Engineer: The target is the BPL/LPL catalytic domain-containing protein from Burkholderiales.

Target sequence: MDETVLPVLRRASGGGAVLAGPWLLRATVSLPPQHLLTRGGIVAAARWFGDVHLHWLRAQGIDGAQLYEGPTTDHWACFAGRGPGEIVVDGRKIAGIAQRWGAARVTLSAGTLITPPPWPLLVRALRRAGEDVAELDDSAISAQQCLRQPVRAAAWAAALRELLLADVA

Starting minibinder sequence: MLLEKLIKEFLLIDDDTPLKLTKIPSKDPNITTYVVTLSDDDDDDDDDVKATATKLDNGIIIDIGFNKFSPKNKKKKKYYVII

Backbone model:
Amino acid sequence: MDETVLPVLRRASGGGAVLAGPWLLRATVSLPPQHLLTRGGIVAAARWFGDVHLHWLRAQGIDGAQLYEGPTTDHWACFAGRGPGEIVVDGRKIAGIAQRWGAARVTLSAGTLITPPPWPLLVRALRRAGEDVAELDDSAISAQQCLRQPVRAAAWAAALRELLLADVA
Amino acid sequence: MLLEKLIKEFLLIDDDTPLKLTKIPSKDPNITTYVVTLSDDDDDDDDDVKATATKLDNGIIIDIGFNKFSPKNKKKKKYYVII
Repeated sequence: MDETVLPVLRRASGGGAVLAGPWLLRATVSLPPQHLLTRGGIVAAARWFGDVHLHWLRAQGIDGAQLYEGPTTDHWACFAGRGPGEIVVDGRKIAGIAQRWGAARVTLSAGTLITPPPWPLLVRALRRAGEDVAELDDSAISAQQCLRQPVRAAAWAAALRELLLADVA
Repeated sequence: MLLEKLIKEFLLIDDDTPLKLTKIPSKDPNITTYVVTLSDDDDDDDDDVKATATKLDNGIIIDIGFNKFSPKNKKKKKYYVII
């Protein structure tokens, strides 16, 4: 797909494609490389970050949120793949996690779906088949869909910030 | 400042794009929190969620919020693909 339809940005962590916009709450934690949270390695860091998100989502009322515990699967779209520390609700991914382990810092990044993304835009931007929209609808879920009511995004962001601070301060 | 450089990396913003970091009052002296906006952002009041960056004395940085592109010239999109 021509990048002039939507801007396409490349990230250092790799992974499947993400459609970024107001439906996606991002959280990034950057740690010095000697921090205790980094000493357990990449899987332990993913699990820690996922556990924070799990508690956060459950505290916001998504009681069915679970850490993904199955095999890692790759997919061209981030929210159709699965990996350690990611959060699912009834098998559909609500939060994805990426990591970058550099010499100077370890960076943990997460994206949580607050509202349903316009999946046709992602599919079109990357020249995928139209059937991939249905796959994305089946593979992913948002907080609004789980709760069947509007989500107060500012309050959700503030609550996540407080949980992260409690663990890393 | 190192914080601004890291925030630009987290948000995938060009080094040439200036950021505005507005300090929020904090009760904890070990924590400094900033509201993050683009320096030429002309519509801060339309956001339901502000992007924030928090720096702790132990070197940890937390950045939470939504990525934004300002549509100053009406040709930029509010959303984008990350690969």

Analyst: All structures and binding outcomes here are computational estimates, and none has been measured.

Engineer: What happens to binding when the binder carries Ile60 to Val and Pro71 to Arg?

Analyst: It probably stays level, so the starting design remains the reference, the best so far. Although shorter, Val60 still packs against the target's Leu31, His35 and Val168. Neither proline nor arginine at binder position 71 makes a lasting contact.

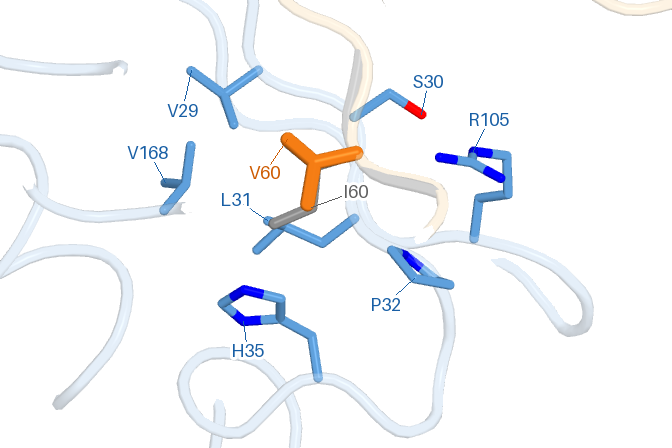
Ile60 to Val near target Leu31, His35 and Val168, with the old side chain gray, the new one orange and target residues blue. The close-ups each come from a single predicted structure, whose polar contacts are dashed; a bond that most other predictions lack is treated as absent in the text.

Engineer: Would Glu9 to Arg, Phe10 to Tyr and Lys77 to Leu disrupt binding?

Analyst: Yes, predicted binding weakens. Arg9 puts a positive charge near the target's Arg100, which may repel it. Tyr10 adds a hydrogen bond to target Thr107 but loses the backbone bond to Arg26, while Leu77 keeps the contact with target Pro7. No swap can be singled out.

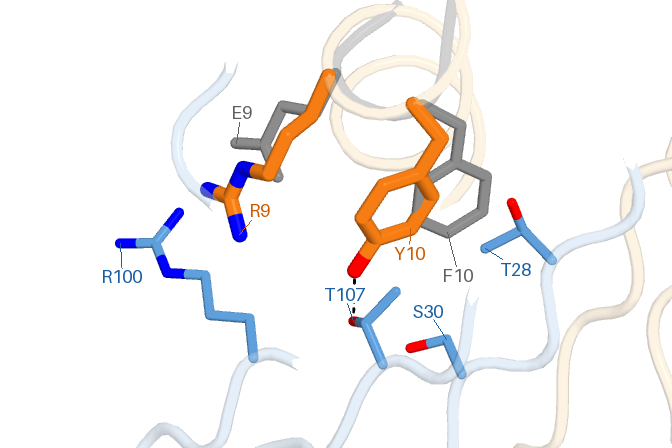
Phe10 to Tyr and Glu9 to Arg, with target Thr28, Ser30, Arg100 and Thr107.

Engineer: Would the mutant with Phe10 to Asn and Ile61 to Val hurt the binder's grip?

Analyst: No, it is expected to hold steady, and the reference stays. Asn10 gives up some of the ring's packing but hydrogen-bonds to the target's Thr28 and Ser30, which may compensate. Binder position 61 pairs with target Ser30 through its backbone, and valine preserves that.

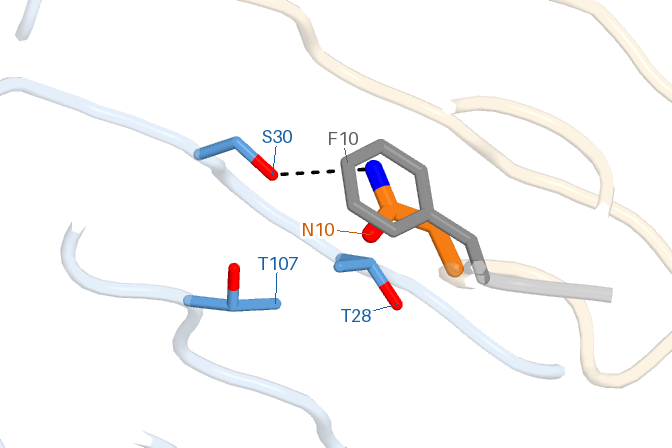
Phe10 to Asn beside target Thr28, Ser30 and Thr107.

Engineer: What do Ile60 to Leu and Phe69 to Leu do to affinity?

Analyst: Nothing meaningful in the prediction, so neither is kept. Leu60 retains isoleucine's partners and also reaches the target's Val29, suggesting this spot accepts several aliphatic shapes. Binder loop position 69 has no stable contact before or after.

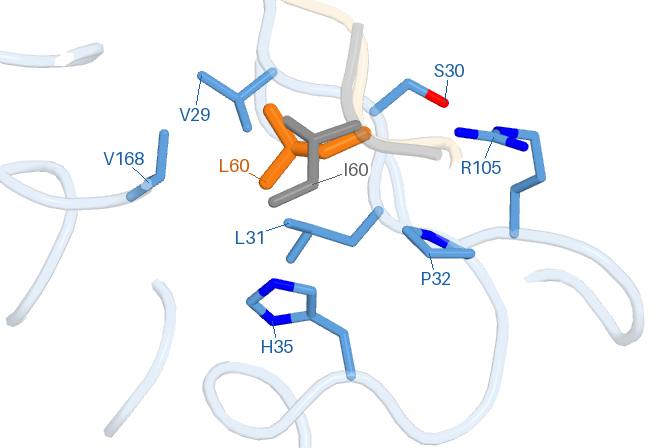
Ile60 to Leu among target Val29, Leu31, His35 and Val168.

Engineer: How does binding respond to Leu12 to Met and Asn67 to Leu?

Analyst: It probably improves, and this mutant becomes the reference. Met12 stays on the target's Leu9 but leaves Arg11. Leu67 gives up asparagine's hydrogen bond to target Arg26 and only grazes it. Those losses don't explain a gain, though binder Phe10 shifts onto target Arg26 and Ala27, and binder Leu2 replaces Leu6 against target Arg105.

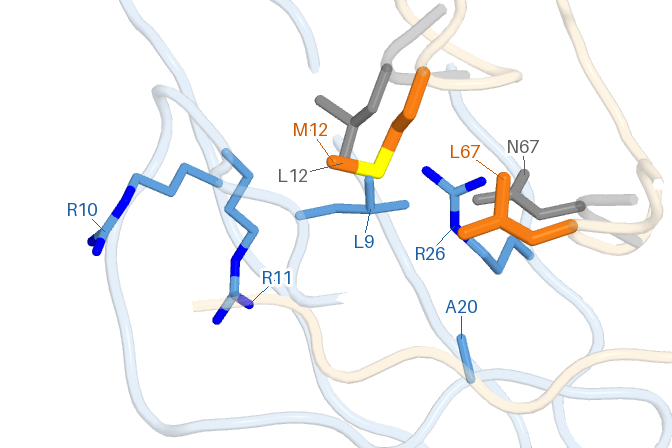
Leu12 to Met and Asn67 to Leu, with target Leu9, Arg11, Ala20 and Arg26.

Engineer: Would Ile60 to Val, Phe66 to Arg and Lys78 to Pro disrupt binding?

Analyst: Yes, modelled binding declines. Phe66 lies against the target's Pro22, Leu24, Leu25 and Ala153. Arg66 hydrogen-bonds to the Pro22 backbone but covers less of that greasy patch, where a charge may sit poorly. Val60 keeps its contacts, and Pro78 is as peripheral as the lysine, though it could constrain the binder's loop.

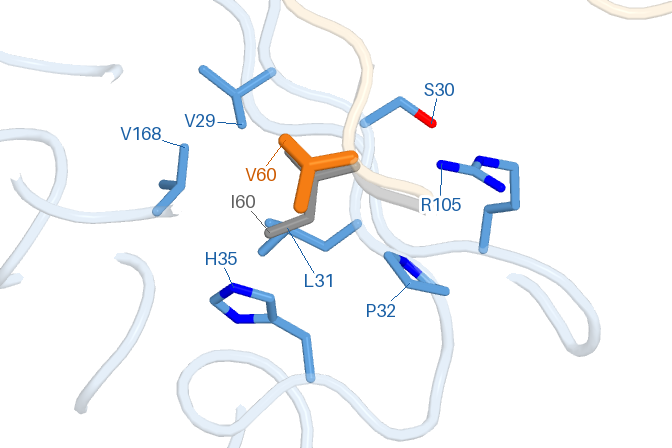
Ile60 to Val, with target Leu31, His35 and Val168.

Engineer: Would Leu2 to Phe, Phe66 to Asn and Phe69 to Asn loosen the grip?

Analyst: No, predicted binding holds, and the reference is unchanged. Phe2 only brushes the target's Arg105, Asn69 skims target Pro22, and Asn66 trades the ring's patch for target Ala154. New contacts elsewhere, including binder Ile61 on target Leu164, may compensate. A ring at 66 appears dispensable here.

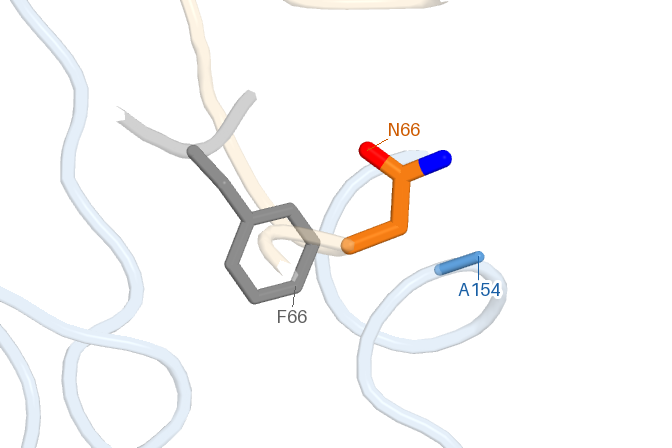
Phe66 to Asn near target Ala154, with the old binder overlaid on the new pose.

Engineer: What do Val49 to Trp and Ile83 to Glu do to affinity?

Analyst: They lower it sharply in the prediction. Val49 rests on the target's Ala153 and Ala154, whereas bulky Trp49 finds no stable partner. Glu83 keeps the backbone pairing and forms a salt bridge with target Arg10, but loses isoleucine's packing on Arg10 and Ala17. Either loss could matter, and the salt bridge doesn't rescue the pair.

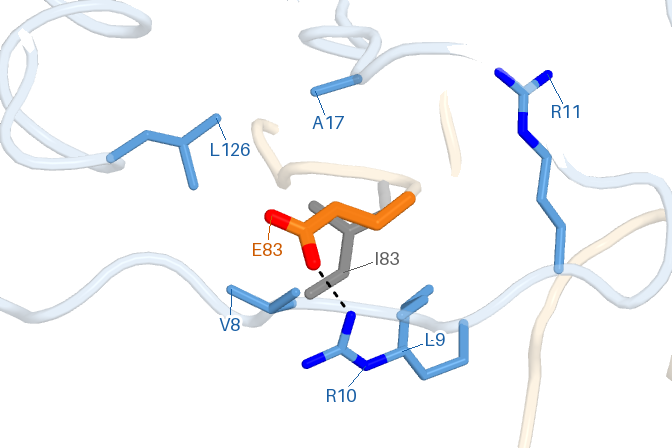
Ile83 to Glu beside target Val8, Arg10 and Ala17.

Engineer: What happens with Ile62 to Ser, Tyr80 to Phe and Val81 to Trp?

Analyst: Binding probably deteriorates severely, and no reliable bound arrangement emerges. In the reference, Ile62 packs against the target's Val29, Leu164 and Leu165, Tyr80 against Pro7 and Leu9, and Val81 against Leu6, Leu122 and Leu126. Serine may leave a cavity and tryptophan may crowd its site, while phenylalanine removes only a hydroxyl.

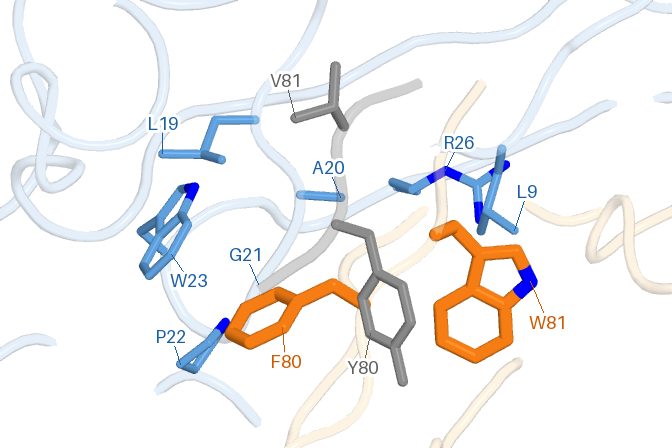
Val81 to Trp and Tyr80 to Phe, overlaid on the reference pose near target Leu9, Leu19, Ala20 and Trp23.

Engineer: Would Phe10 to Asn with Ile83 to Trp disrupt binding?

Analyst: Yes, it is predicted to suffer. Asn10 touches only the target's Thr28, without the hydrogen bonds it made earlier. Trp83 keeps the backbone pairing but leaves target Val8 and Arg10 for Leu126. Asn10 was tolerated before, which casts suspicion on tryptophan, but the background differs.

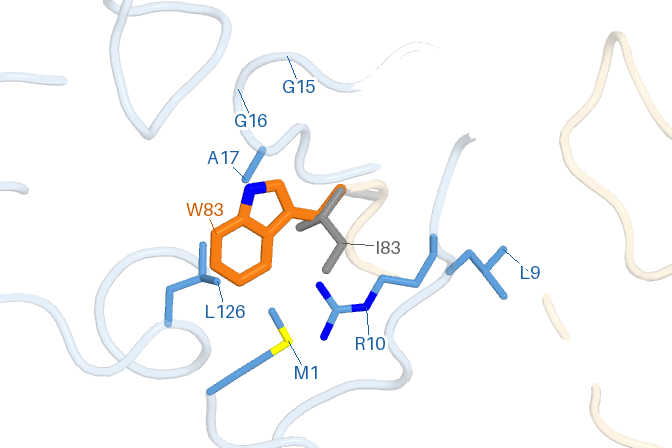
Ile83 to Trp, with target Arg10, Ala17 and Leu126.

Engineer: Would the mutant with Phe10 to Trp, Met12 to Gln and Val81 to Trp hurt the grip?

Analyst: Yes, the expected weakening is large. Trp10 keeps its backbone bond to the target's Arg26 but loses packing there, and Gln12 moves from target Leu9 to Arg11. Trp81 reaches further, to target Leu19, Leu121 and Ala125, yet more contact need not mean a better fit. Both Trp81 mutants fare badly, suggesting crowding, although neither isolates it.

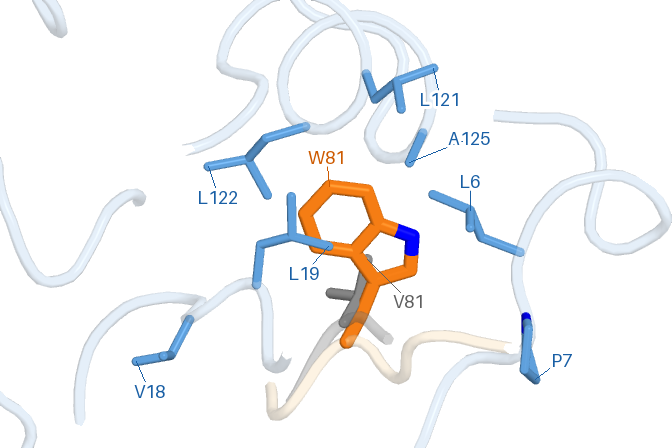
Val81 to Trp among target Leu6, Leu19, Leu121, Leu122 and Ala125.

Engineer: What do Met12 to Tyr, Ile60 to Val and Lys78 to Ser do to affinity?

Analyst: They lower predicted affinity. Like glutamine, Tyr12 leaves the target's Leu9 for Arg11, and binder Phe10 loses its hold on target Arg26. Val60 keeps its partners and Ser78 stays marginal, so the shift around binder positions 10 and 12 is a plausible cause.

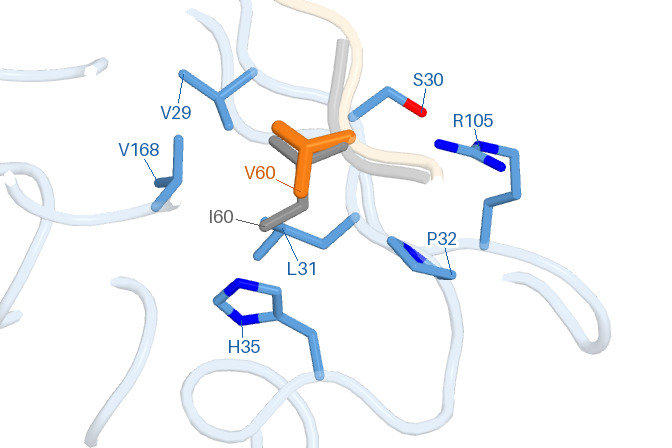
Ile60 to Val beside target Leu31, His35 and Val168.

Engineer: What happens when the binder carries Leu2 to Phe and Phe10 to Arg?

Analyst: Binding probably deteriorates. Phe2 loses leucine's contact with the target's Arg105. Arg10 in the binder packs on target Thr28 and Thr107 but abandons Arg26 and Ala27. A positive charge may suit this arginine-bearing surface poorly, and Phe2 has already appeared in a level mutant.

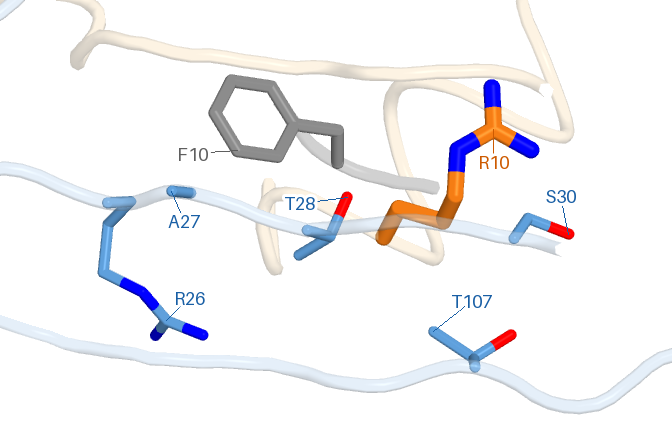
Phe10 to Arg near target Arg26, Ala27, Thr28 and Thr107.

Engineer: Would Leu56 to Ala, Phe69 to Met and Ile83 to Ala disrupt binding?

Analyst: Yes, and heavily, according to the prediction. Ala56 no longer reaches the target's Leu165, Val168 and Ala169. Ala83 keeps the backbone pairing and touches target Leu126, but loses Val8, Arg10 and Ala17. Met69 makes no lasting contact, so the stripped hydrophobic packing is the likelier cause.

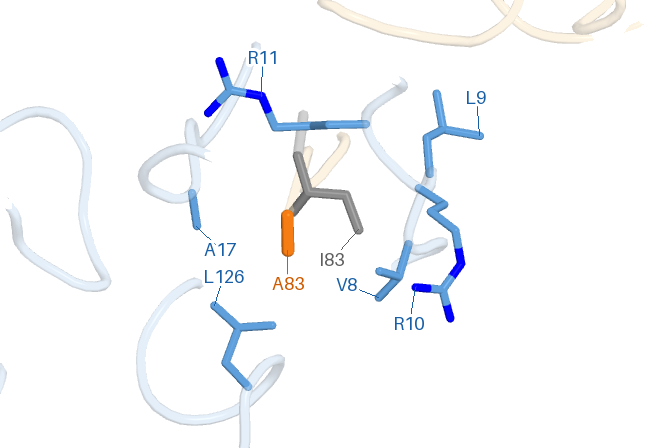
Ile83 to Ala, with target Val8, Arg10, Ala17 and Leu126.

Engineer: Would Gly65 to Phe with Tyr79 to Phe hurt the grip?

Analyst: Yes, modelled binding is weaker. Phe65 keeps the backbone pairing with the target's Arg26 and adds packing there. Phe79 stays on target Trp23 and Leu121 and gains Pro22. These gains don't explain the decline, but binder Ile64 leaves target Ala27, so a ring replacing glycine may disturb the strand.

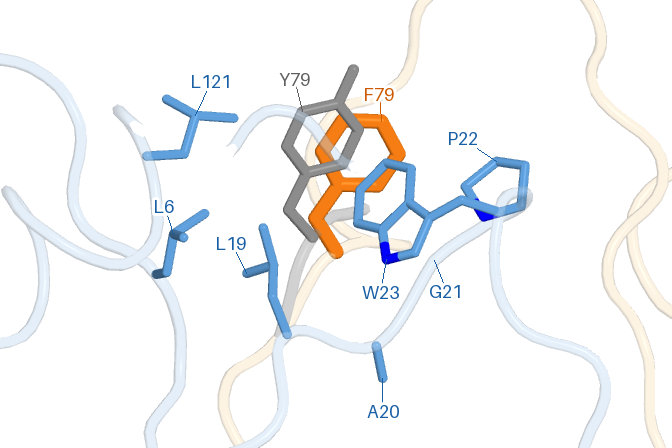
Tyr79 to Phe near target Pro22, Trp23 and Leu121.

Engineer: What do Leu6 to Lys and Lys78 to Tyr do to affinity?

Analyst: Predicted affinity falls steeply, with no dependable placement of the binder. In the reference, Leu6 only grazes the target's Ser30 and Arg105, and Lys78 its Ala20 and Gly21, so lost contacts explain little. Lysine might repel Arg105 or unsettle the binder's helix.

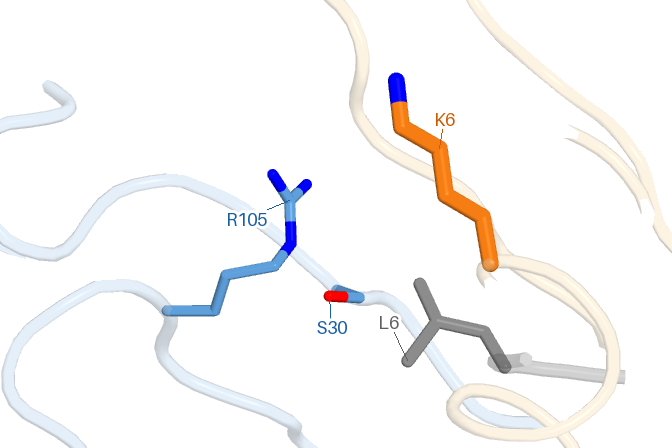
Leu6 to Lys, overlaid on the reference pose near target Ser30 and Arg105.

Engineer: How does binding respond to Gly59 to Arg, Ile60 to Val and Tyr79 to Asp?

Analyst: It probably drops drastically, and no trustworthy complex emerges. Gly59 bonds through its backbone to the target's Arg105, where arginine would add bulk and like charge. Asp79 replaces the ring on target Trp23 and Leu121 with a short acid. Both are likelier culprits than the previously tolerated Val60.

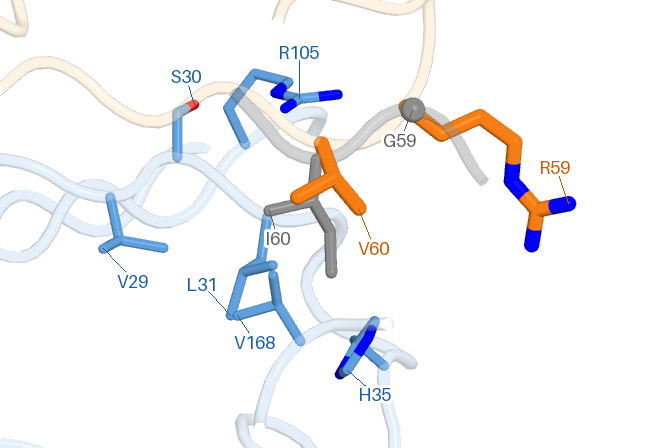
Ile60 to Val and Gly59 to Arg, with target Leu31, His35, Arg105 and Val168.

Engineer: Would Ile60 to Val, Asp63 to Ile and Phe69 to Glu disrupt binding?

Analyst: No, they are predicted to enhance it, and this mutant becomes the reference. Val60 keeps the target's Leu31 and Val168 but leaves His35. Glu69 packs on target Pro22, where phenylalanine had no stable contact. Ile63 preserves the backbone pairing with target Thr28. Aspartate's starting salt bridge to target Arg26 is already absent from the previous reference, so a strand-favoring isoleucine may cost little and steady the pairing. No swap earns the credit alone.

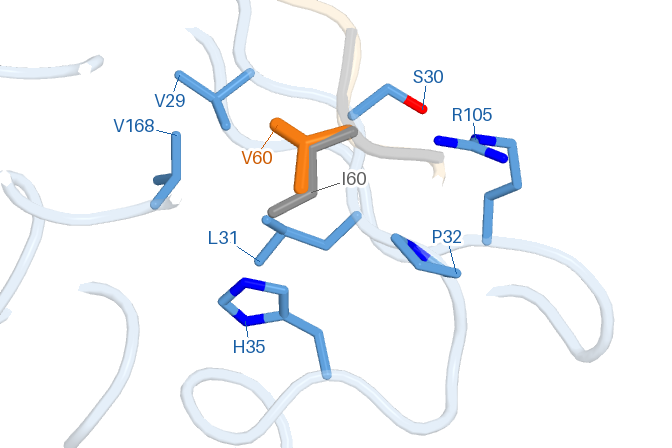
Ile60 to Val, with target Leu31, His35 and Val168.

Engineer: Which design comes out best overall?

Analyst: That last mutant, predicted to bind better than the start. It carries Leu12 to Met, Ile60 to Val, Asp63 to Ile, Asn67 to Leu and Phe69 to Glu.

Final sequence: MLLEKLIKEFLMIDDDTPLKLTKIPSKDPNITTYVVTLSDDDDDDDDDVKATATKLDNGVIIIIGFLKESPKNKKKKKYYVII

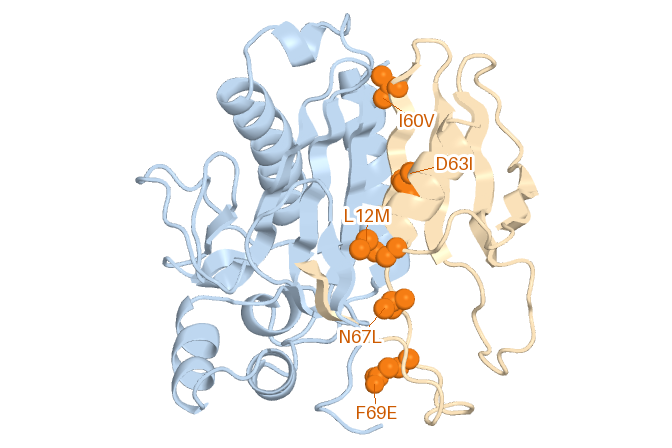
The final complex, with the target pale blue, the binder pale orange and side chains that differ from the start as orange spheres.

Engineer: What does this target want from a binder?

Analyst: The predictions favor two binder strands paired with the target's backbone. Binder residues 61, 63 and 65 run along target Ser30, Thr28 and Arg26, while residues 80 to 83 join target Pro7, Leu9, Arg11, Val18 and Ala20.

Around them, the favored binder side chains are hydrophobic and closely sized. Leu56, Ile62 and Ile64 cover the target helix bearing Leu160, Leu164 and Val168, and position 60 accepts valine, leucine or isoleucine. Val81 and Ile83 suit the site around target Val8, with an aromatic ring at 79 against target Trp23 and Leu121. The best design also keeps Phe10 against target Arg26 and Met12 against target Leu9, though asparagine at 10 or 66 is sometimes tolerated.

The predictions argue against tryptophan at binder position 81, against enlarging, shrinking or charging Ile83, against bulk at Gly59 or Gly65, and against positive charges near the target's Arg26, Arg100 and Arg105. Every mutant combines swaps, so these preferences remain inferences.